The target is the bacterial cell division protein ZapA.

Target sequence: MNVRITIRGRQYTLRTDEPEEDLTAIAAYVDGKMAELSRSSFDEYTIALLAALNIAQEFHRFRKQMSERLEGVDREMAAISAILEAALPEEALGDDLLPVSDDDLGDPDTEQ

Starting minibinder sequence: MAIELIPDPGVSPKMQIVLAFAILVADFFFRYQKDGANGGKAPEEELEELEELEEEAEEGYDEVQELLEEDLADNAANN

Co-folded model of the target and the binder:
Amino acid sequence: MNVRITIRGRQYTLRTDEPEEDLTAIAAYVDGKMAELSRSSFDEYTIALLAALNIAQEFHRFRKQMSERLEGVDREMAAISAILEAALPEEALGDDLLPVSDDDLGDPDTEQ
Amino acid sequence: MAIELIPDPGVSPKMQIVLAFAILVADFFFRYQKDGANGGKAPEEELEELEELEEEAEEGYDEVQELLEEDLADNAANN
């Protein structure tokens, strides 16, 4: 479906499967970033370029922050798994839980 | 969940690329934020979809950064 949005007073049409209210919020966010930069004497293209980079930087920082939280959870899961492994016979865990999936043969002397 | 900016002949190609990228990244940001609000547990299928979208955003980020470097070089040469 086609959704009309307005950024910096200019209408754009988006083709999307998402609800219009989500696209309106996204457009307002982009417009707000451009409005912050419009206090400078930049033209609209430069403002859009800097806004896009700022949004990408915010997303990258947010993703990195989320990834660090997920790694923290993963680290706690690994610690819990190690405690469970210590409480269980090692053969009961079987072959499915091998931590050496990265170590394909790791021997640098093999030439081919 | 692709978002496509319909081409507008009144908008320069560079401006269209920049806006499309900004909208795409903002959409990723909003989707990723909603998943975090669900108690920090996201469906694994949604995480895979986000990773694919992040790869697209990384490609767009490189294009935007190349345009920025071109713009800065143009300013330096102009002075």
């Amino acid at each position: 479906m086609n959704v009309r949005i307005t950024i910096r007073g200019r209408q754009y049409t988006l083709r999307t499967d998402e609800p219009e209210e989500d696209l309106t919020a996204i457009a307002a966010y982009v417009d707000g970033k451009m409005a912050e930069l419009s206090r400078s004497s930049f033209d609209e293209y430069t403002i859009a370029l800097l806004a896009a980079l700022n949004i990408a930087q915010e997303f990258h920082r947010f993703r990195k922050q989320m990834s660090e939280r997920l790694e923290g959870v993963d680290r706690e899961m690994a610690a819990i798994s190690a405690i469970l492994e210590a409480a269980l016979p090692e053969e009961a865990l079987g072959d499915d839980l091998l931590p050496v999936s990265d170590d394909d043969l790791g021997d640098p002397d093999t030439e081919q | 969940m692709a978002i496509e900016l319909i081409p507008d002949p009144g908008v320069s190609p560079k401006m269209q690329i920049v806006l499309a990228f900004a909208i795409l990244v903002a959409d990723f940001f909003f989707r990723y934020q909603k998943d975090g609000a669900n108690g920090g547990k996201a469906p694994e299928e949604e995480l895979e979809e986000l990773e694919e979208l992040e790869e697209e955003a990384e490609e767009g980020y490189d294009e935007v950064q190349e345009l920025l470097e071109e713009d800065l070089a143009d300013n330096a040469a102009n002075n």

All structures and changes in binding described here are predicted by computation, not measured.

Design 1. The starting binder is the first reference, the best design so far, on which an edit is made and against which it is judged. Its Asp71, in the second helix, grazes target Tyr45 and Thr46. Does changing Asp71 to Ala make the binder less effective?

Result: No, it is predicted to be more effective, and this design becomes the reference. Ala71 rests against target Tyr45, where a small nonpolar group may suit the ring better than a carboxylate. Contacts also shift elsewhere, including a new salt bridge from binder Glu51 to target Arg63, so the cause may not be purely local.

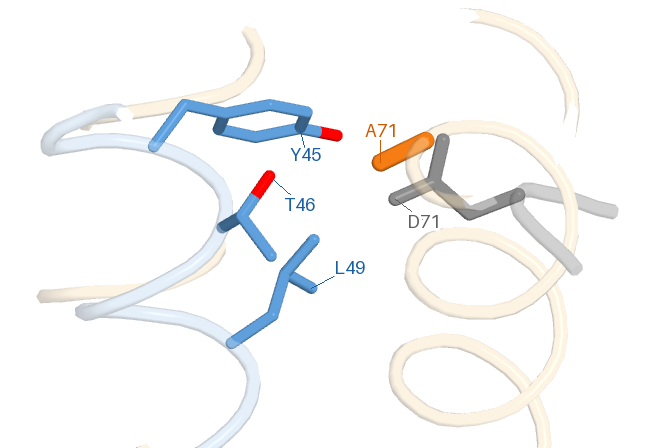
Asp71 to Ala beside target Tyr45, Thr46 and Leu49, with the old side chain gray, the new one orange and target residues blue. Dashes in these pictures mark polar contacts in a single prediction; the text counts only contacts that most of the models share.

Design 2. Binder Gly36, in the first helix, has no lasting contact with the target. Is Gly36 to Asp affinity-enhancing, affinity-reducing or affinity-neutral?

Result: Affinity-neutral in the prediction, so the reference stands. Asp36 finds no steady partner either, which probably explains the lack of effect.

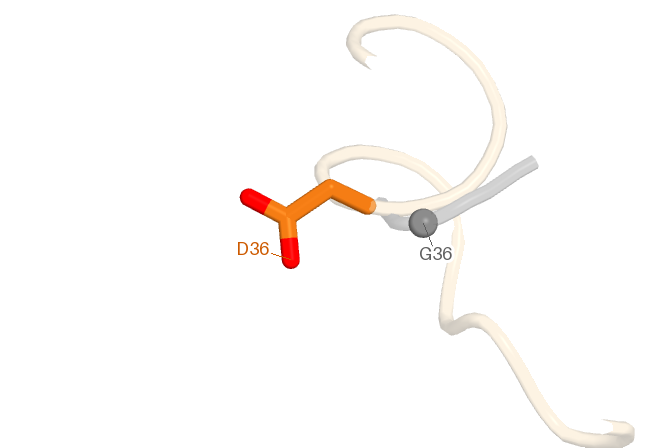
Gly36 to Asp, with no target residue near enough to draw.

Design 3. Met1, at the tip of the binder's opening loop, makes no consistent target contact. Does Met1 to Ser favour binding or disfavour it?

Result: It favours predicted binding and is carried forward. Ser1 brushes target Glu18, and binder Phe29 regains a contact with target Phe59. A small polar residue may be more comfortable beside this acidic target loop, though so light a touch is thin evidence.

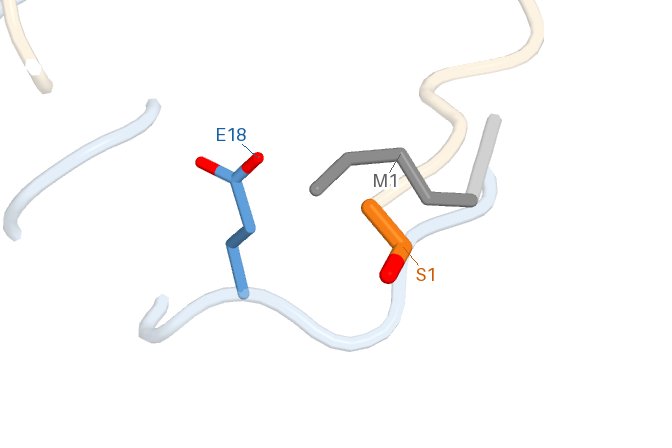
Met1 to Ser near target Glu18.

Design 4. Binder Ala2 lightly touches target Arg15, Thr16 and Asp17. Would you expect Ala2 to Tyr to help the binder engage the target?

Result: No, modelled engagement seems unaffected, and Ala2 stays. Tyr2 makes backbone hydrogen bonds with target Thr16 and Asp17, but these may merely replace bonds to water.

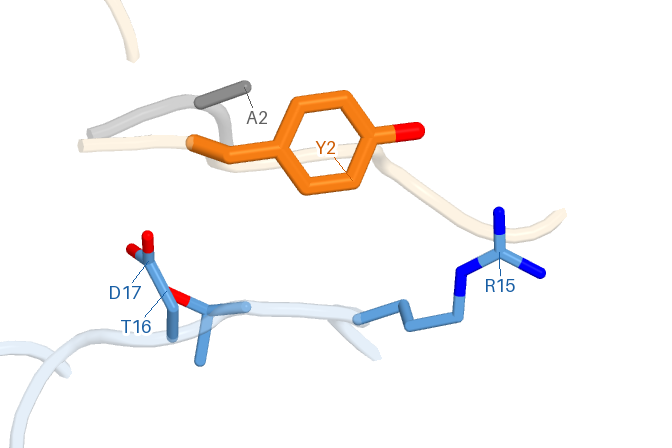
Ala2 to Tyr beside target Arg15, Thr16 and Asp17.

Design 5. Phe28, in the binder's first helix, lies against target Phe59. Does Phe28 to Leu render the binder less effective?

Result: No, it is computed to be more effective, giving a new reference. Leu28 still meets target Phe59, while binder Tyr32 gains contacts with target Phe59 and Arg63, among other gains and losses. A less bulky hydrophobic side chain may let its neighbours settle around the target ring.

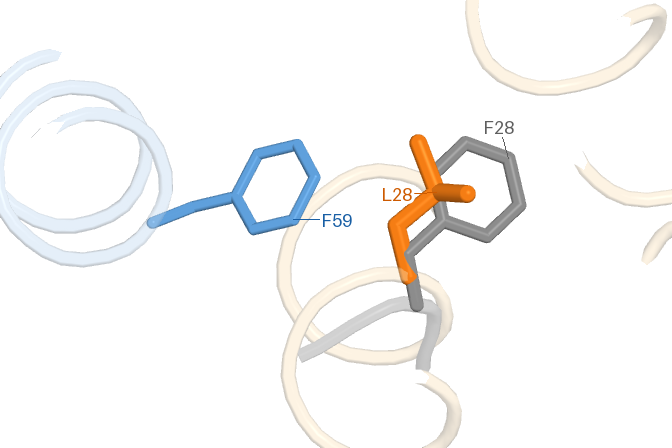
Phe28 to Leu against target Phe59.

Design 6. Binder Leu28 now occupies that place beside target Phe59. How would you categorise Leu28 to Ile: affinity-enhancing, affinity-reducing or affinity-neutral?

Result: Predicted to be affinity-neutral, so Leu28 remains. Ile28 also contacts target Phe59, and the two isomers seem to supply much the same nonpolar surface.

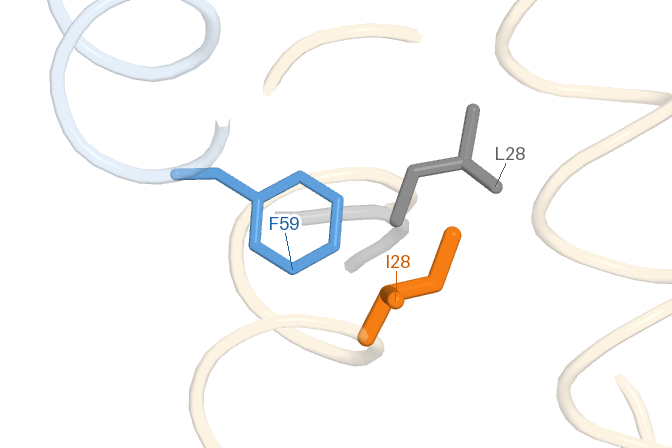
Leu28 to Ile against target Phe59.

Design 7. Asp27, in the binder's first helix, touches target Ile26 and sits close to the like charge of target Glu18. Does Asp27 to Leu favour binding or disfavour it?

Result: It disfavours binding in the model and is dropped. Leu27 contacts both target residues without the charge repulsion, so the local chemistry does not explain the setback. Shifts elsewhere might contribute: despite some gains, binder Phe30 loses target Tyr29 and binder Ile3 loses target Glu18.

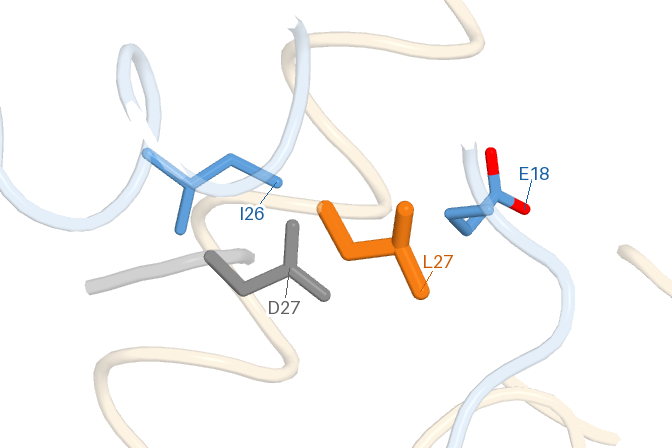
Asp27 to Leu beside target Glu18 and Ile26.

Design 8. The reference still sets Leu28 against target Phe59. Would you expect Leu28 to Tyr to help engagement?

Result: No, it is predicted to hinder engagement, and Leu28 is kept. Tyr28 also reaches target Phe59. Since phenylalanine trails leucine here too, a bulky aromatic ring appears to fit less well than an aliphatic chain.

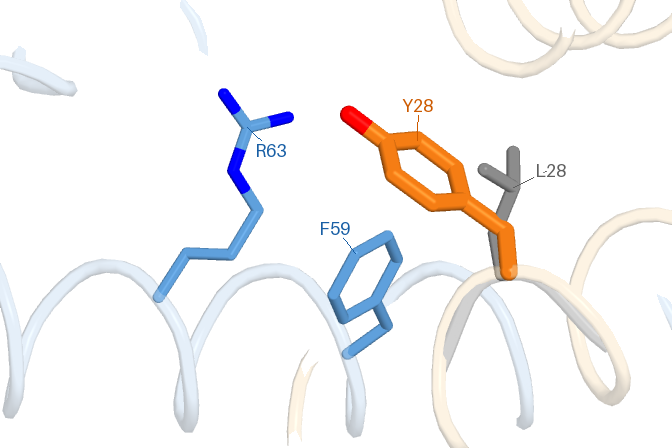
Leu28 to Tyr near target Phe59 and Arg63, with the old binder laid onto the new pose.

Design 9. Gln33, in the binder's first helix, leans on target Phe62. Does Gln33 to Leu make the binder less effective?

Result: No, it is modelled as about equally effective, and the reference is unchanged. Leu33 keeps the contact with target Phe62 and adds none, suggesting that glutamine already covers the surface within reach.

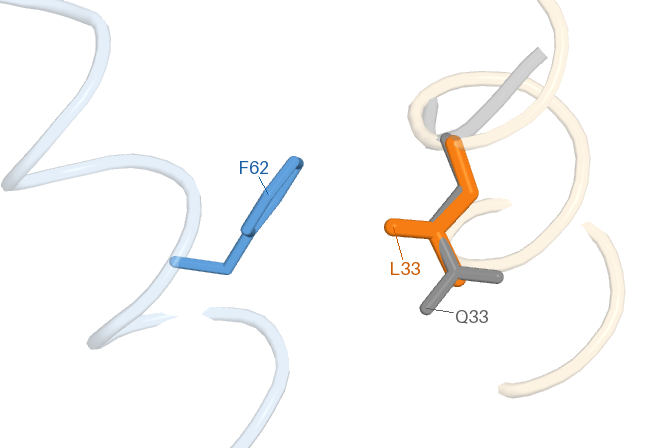
Gln33 to Leu beside target Phe62, with the old binder laid onto the new pose.

Design 10. Asp8, in the binder's opening loop, forms a salt bridge with target Arg10. Is Asp8 to Arg affinity-enhancing, affinity-reducing or affinity-neutral?

Result: Affinity-neutral as computed, so Asp8 stays. Arg8 puts a positive charge near target Arg10, but also hydrogen-bonds to the backbone of target Gln11 and lies against target Tyr12. These additions may offset the lost salt bridge.

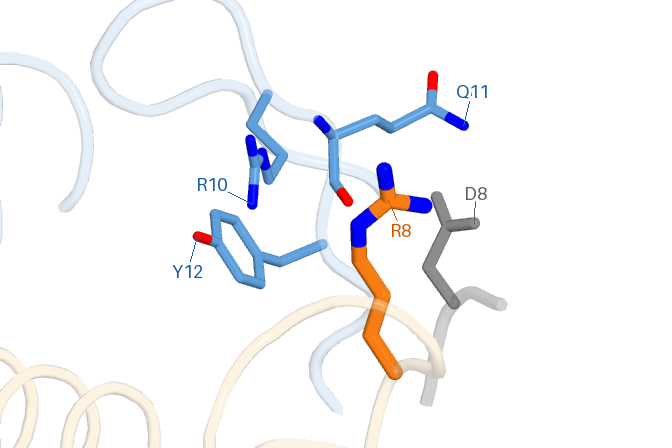
Asp8 to Arg beside target Arg10, Gln11 and Tyr12.

Design 11. Leu5, in the same binder loop, nestles against Tyr12 and Leu14 on a target strand. Does Leu5 to Arg favour binding or disfavour it?

Result: It disfavours predicted binding and is not kept. Arg5 retains target Leu14 but loses target Tyr12. The likely cost is poorer packing, together with a charge brought to a hydrophobic patch.

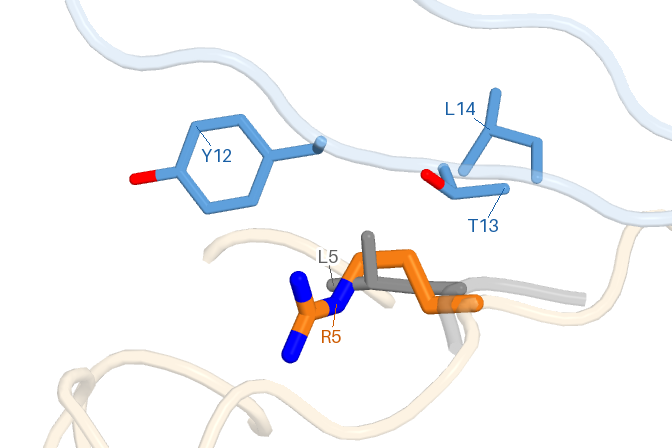
Leu5 to Arg beside target Tyr12, Thr13 and Leu14.

Design 12. In the current reference, binder Ala2 only grazes target Arg15. Would you expect Ala2 to Pro to help engagement?

Result: No, predicted engagement is about the same, and Ala2 remains. Pro2 makes the same faint contact, so stiffening the backbone at this fringe position seems to matter little.

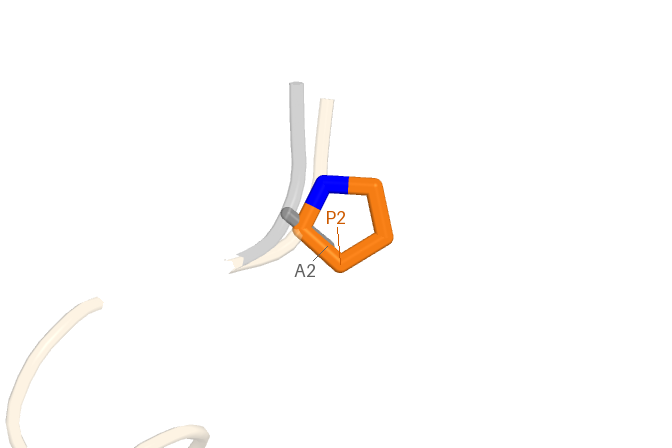
Ala2 to Pro, with no target residue near enough to draw.

Design 13. Gln65, in the binder's second helix, just reaches target Leu53. Does Gln65 to Leu render the binder less effective?

Result: No, it is expected to be about equally effective, and the reference holds. Leu65 settles against target Leu53 and Ile80. The contacts do not explain why this extra hydrophobic packing brings no benefit.

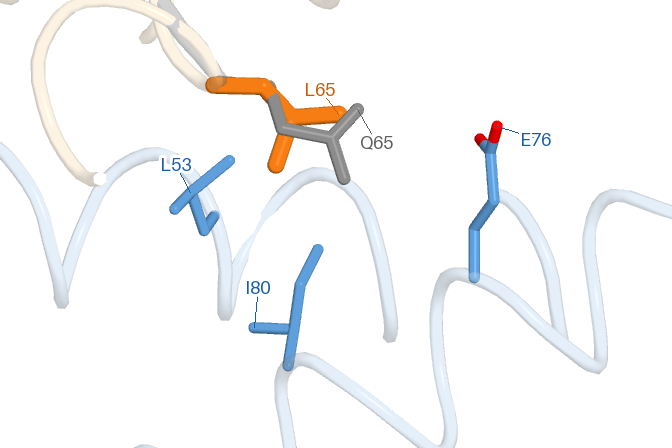
Gln65 to Leu near target Leu53, Glu76 and Ile80, with the old binder laid onto the new pose.

Design 14. Binder Leu28 has target Phe59 as its partner. How would you categorise Leu28 to Ser: affinity-enhancing, affinity-reducing or affinity-neutral?

Result: Strongly affinity-reducing in the prediction, so Leu28 stays. Ser28 still touches target Phe59, but a short polar side chain probably shields little of the ring from water. Taken together, the variants suggest that this position needs a medium-sized hydrophobic residue.

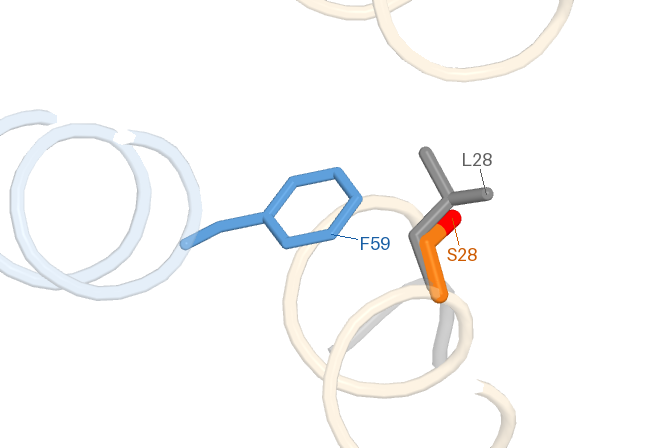
Leu28 to Ser against target Phe59.

Design 15. Leu67, in the binder's second helix, skims target Tyr45 and Leu49. Does Leu67 to Glu favour binding or disfavour it?

Result: It disfavours modelled binding and is set aside. Glu67 hydrogen-bonds to target Tyr45 and presses against target Leu49. Stripping water from a carboxylate beside this nonpolar surface may cost more than the new bond repays.

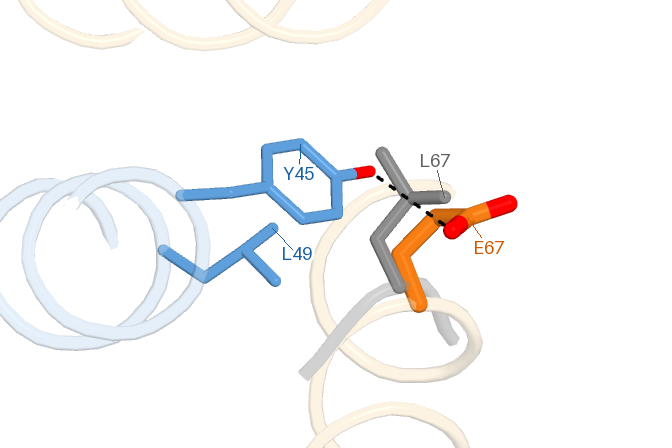
Leu67 to Glu beside target Tyr45 and Leu49, with the old binder laid onto the new pose.

Design 16. Asp35, in the binder's first helix, has no steady partner on the target. Would you expect Asp35 to Ile to help engagement?

Result: Yes, it is predicted to help, and this design becomes the reference. Ile35 has no steady partner either, but binder Tyr32, about a turn away, gains contact with target Met66. The benefit may be indirect, perhaps through a steadier helix, since the same contact appears in design 2 without an improvement.

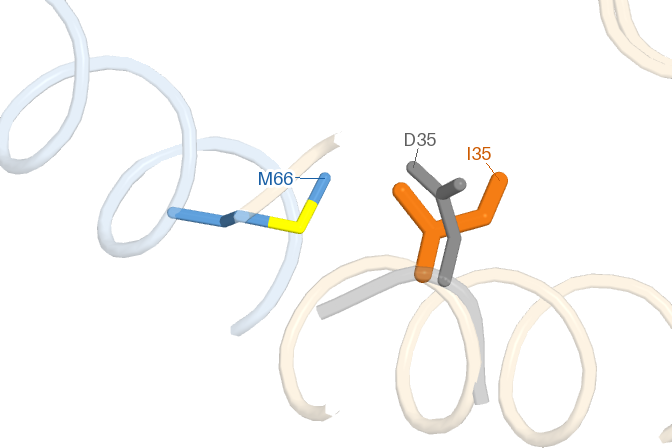
Asp35 to Ile, shown with target Met66.

Design 17. Phe30, in the binder's first helix, covers target Ala25, Ile26 and Tyr29. Does Phe30 to Trp make the binder less effective?

Result: No, it is computed to be about equally effective, and Phe30 is retained. Trp30 keeps target Ala25 and Ile26 and hydrogen-bonds to target Asp22, but gives up target Tyr29. The exchange looks roughly even.

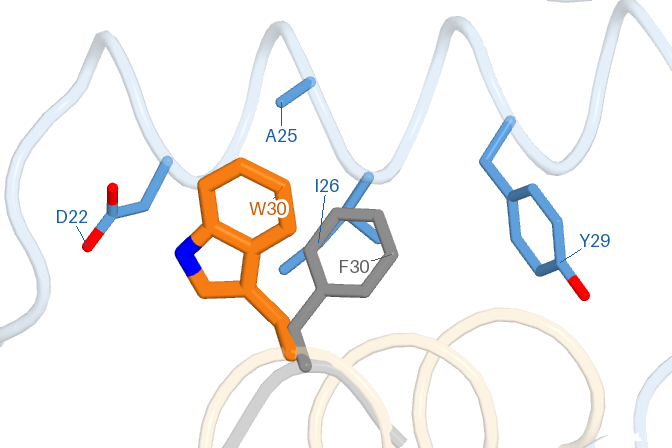
Phe30 to Trp beside target Asp22, Ala25, Ile26 and Tyr29.

Design 18. Val11, in the binder's opening loop, rests on target Arg10. Is Val11 to Ser affinity-enhancing, affinity-reducing or affinity-neutral?

Result: Affinity-neutral in the model, so Val11 stays. Ser11 only brushes target Arg10 and Tyr12, while binder Ile23 picks up target Leu14 and Ile26. Either valine contributes little here or gains elsewhere compensate.

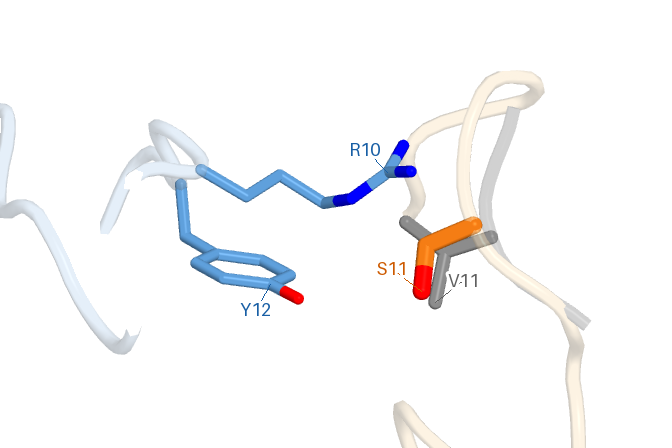
Val11 to Ser near target Arg10 and Tyr12.

The best design overall is design 16, which combines Met1 to Ser, Phe28 to Leu, Asp35 to Ile and Asp71 to Ala. It is predicted to bind far better than the starting binder, and its interface is modelled with confidence.

Final sequence: SAIELIPDPGVSPKMQIVLAFAILVADLFFRYQKIGANGGKAPEEELEELEELEEEAEEGYDEVQELLEEALADNAANN

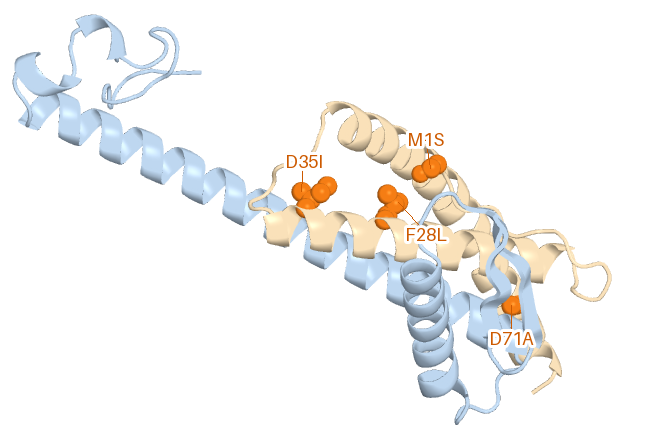
The whole final complex, with the target pale blue, the binder pale orange and the side chains that differ from the start as orange spheres.

The predictions favour a binder that runs its opening loop along a ZapA strand and lays two helices across a largely hydrophobic surface. In the loop, binder Glu4 and Ile6 pair backbone to backbone with target Arg15 and Thr13, while binder position 5 does better with leucine than arginine against target Tyr12 and Leu14.

In the binder's first helix, Met15, Val18, Phe21, Ala22 and Val25 form a nonpolar face, and Phe29, Phe30 and Tyr32 add aromatic packing around target Tyr29, Phe59 and Phe62. In the second, binder Tyr61, Val64 and Leu68 gather around target Leu53. Most of these roles rest on the modelled structure alone. The clearest tested preference is at binder position 28, where leucine or isoleucine suits target Phe59, aromatic rings do worse and serine does far worse.

At the binder's margins, the predictions favour serine at position 1, and isoleucine at 35 and alanine at 71 in place of aspartates. They argue against glutamate at binder position 67, and against replacing binder Asp27 with leucine despite its acidic neighbour on the target. An added hydrogen bond or hydrophobic contact is not in itself enough to improve predicted binding.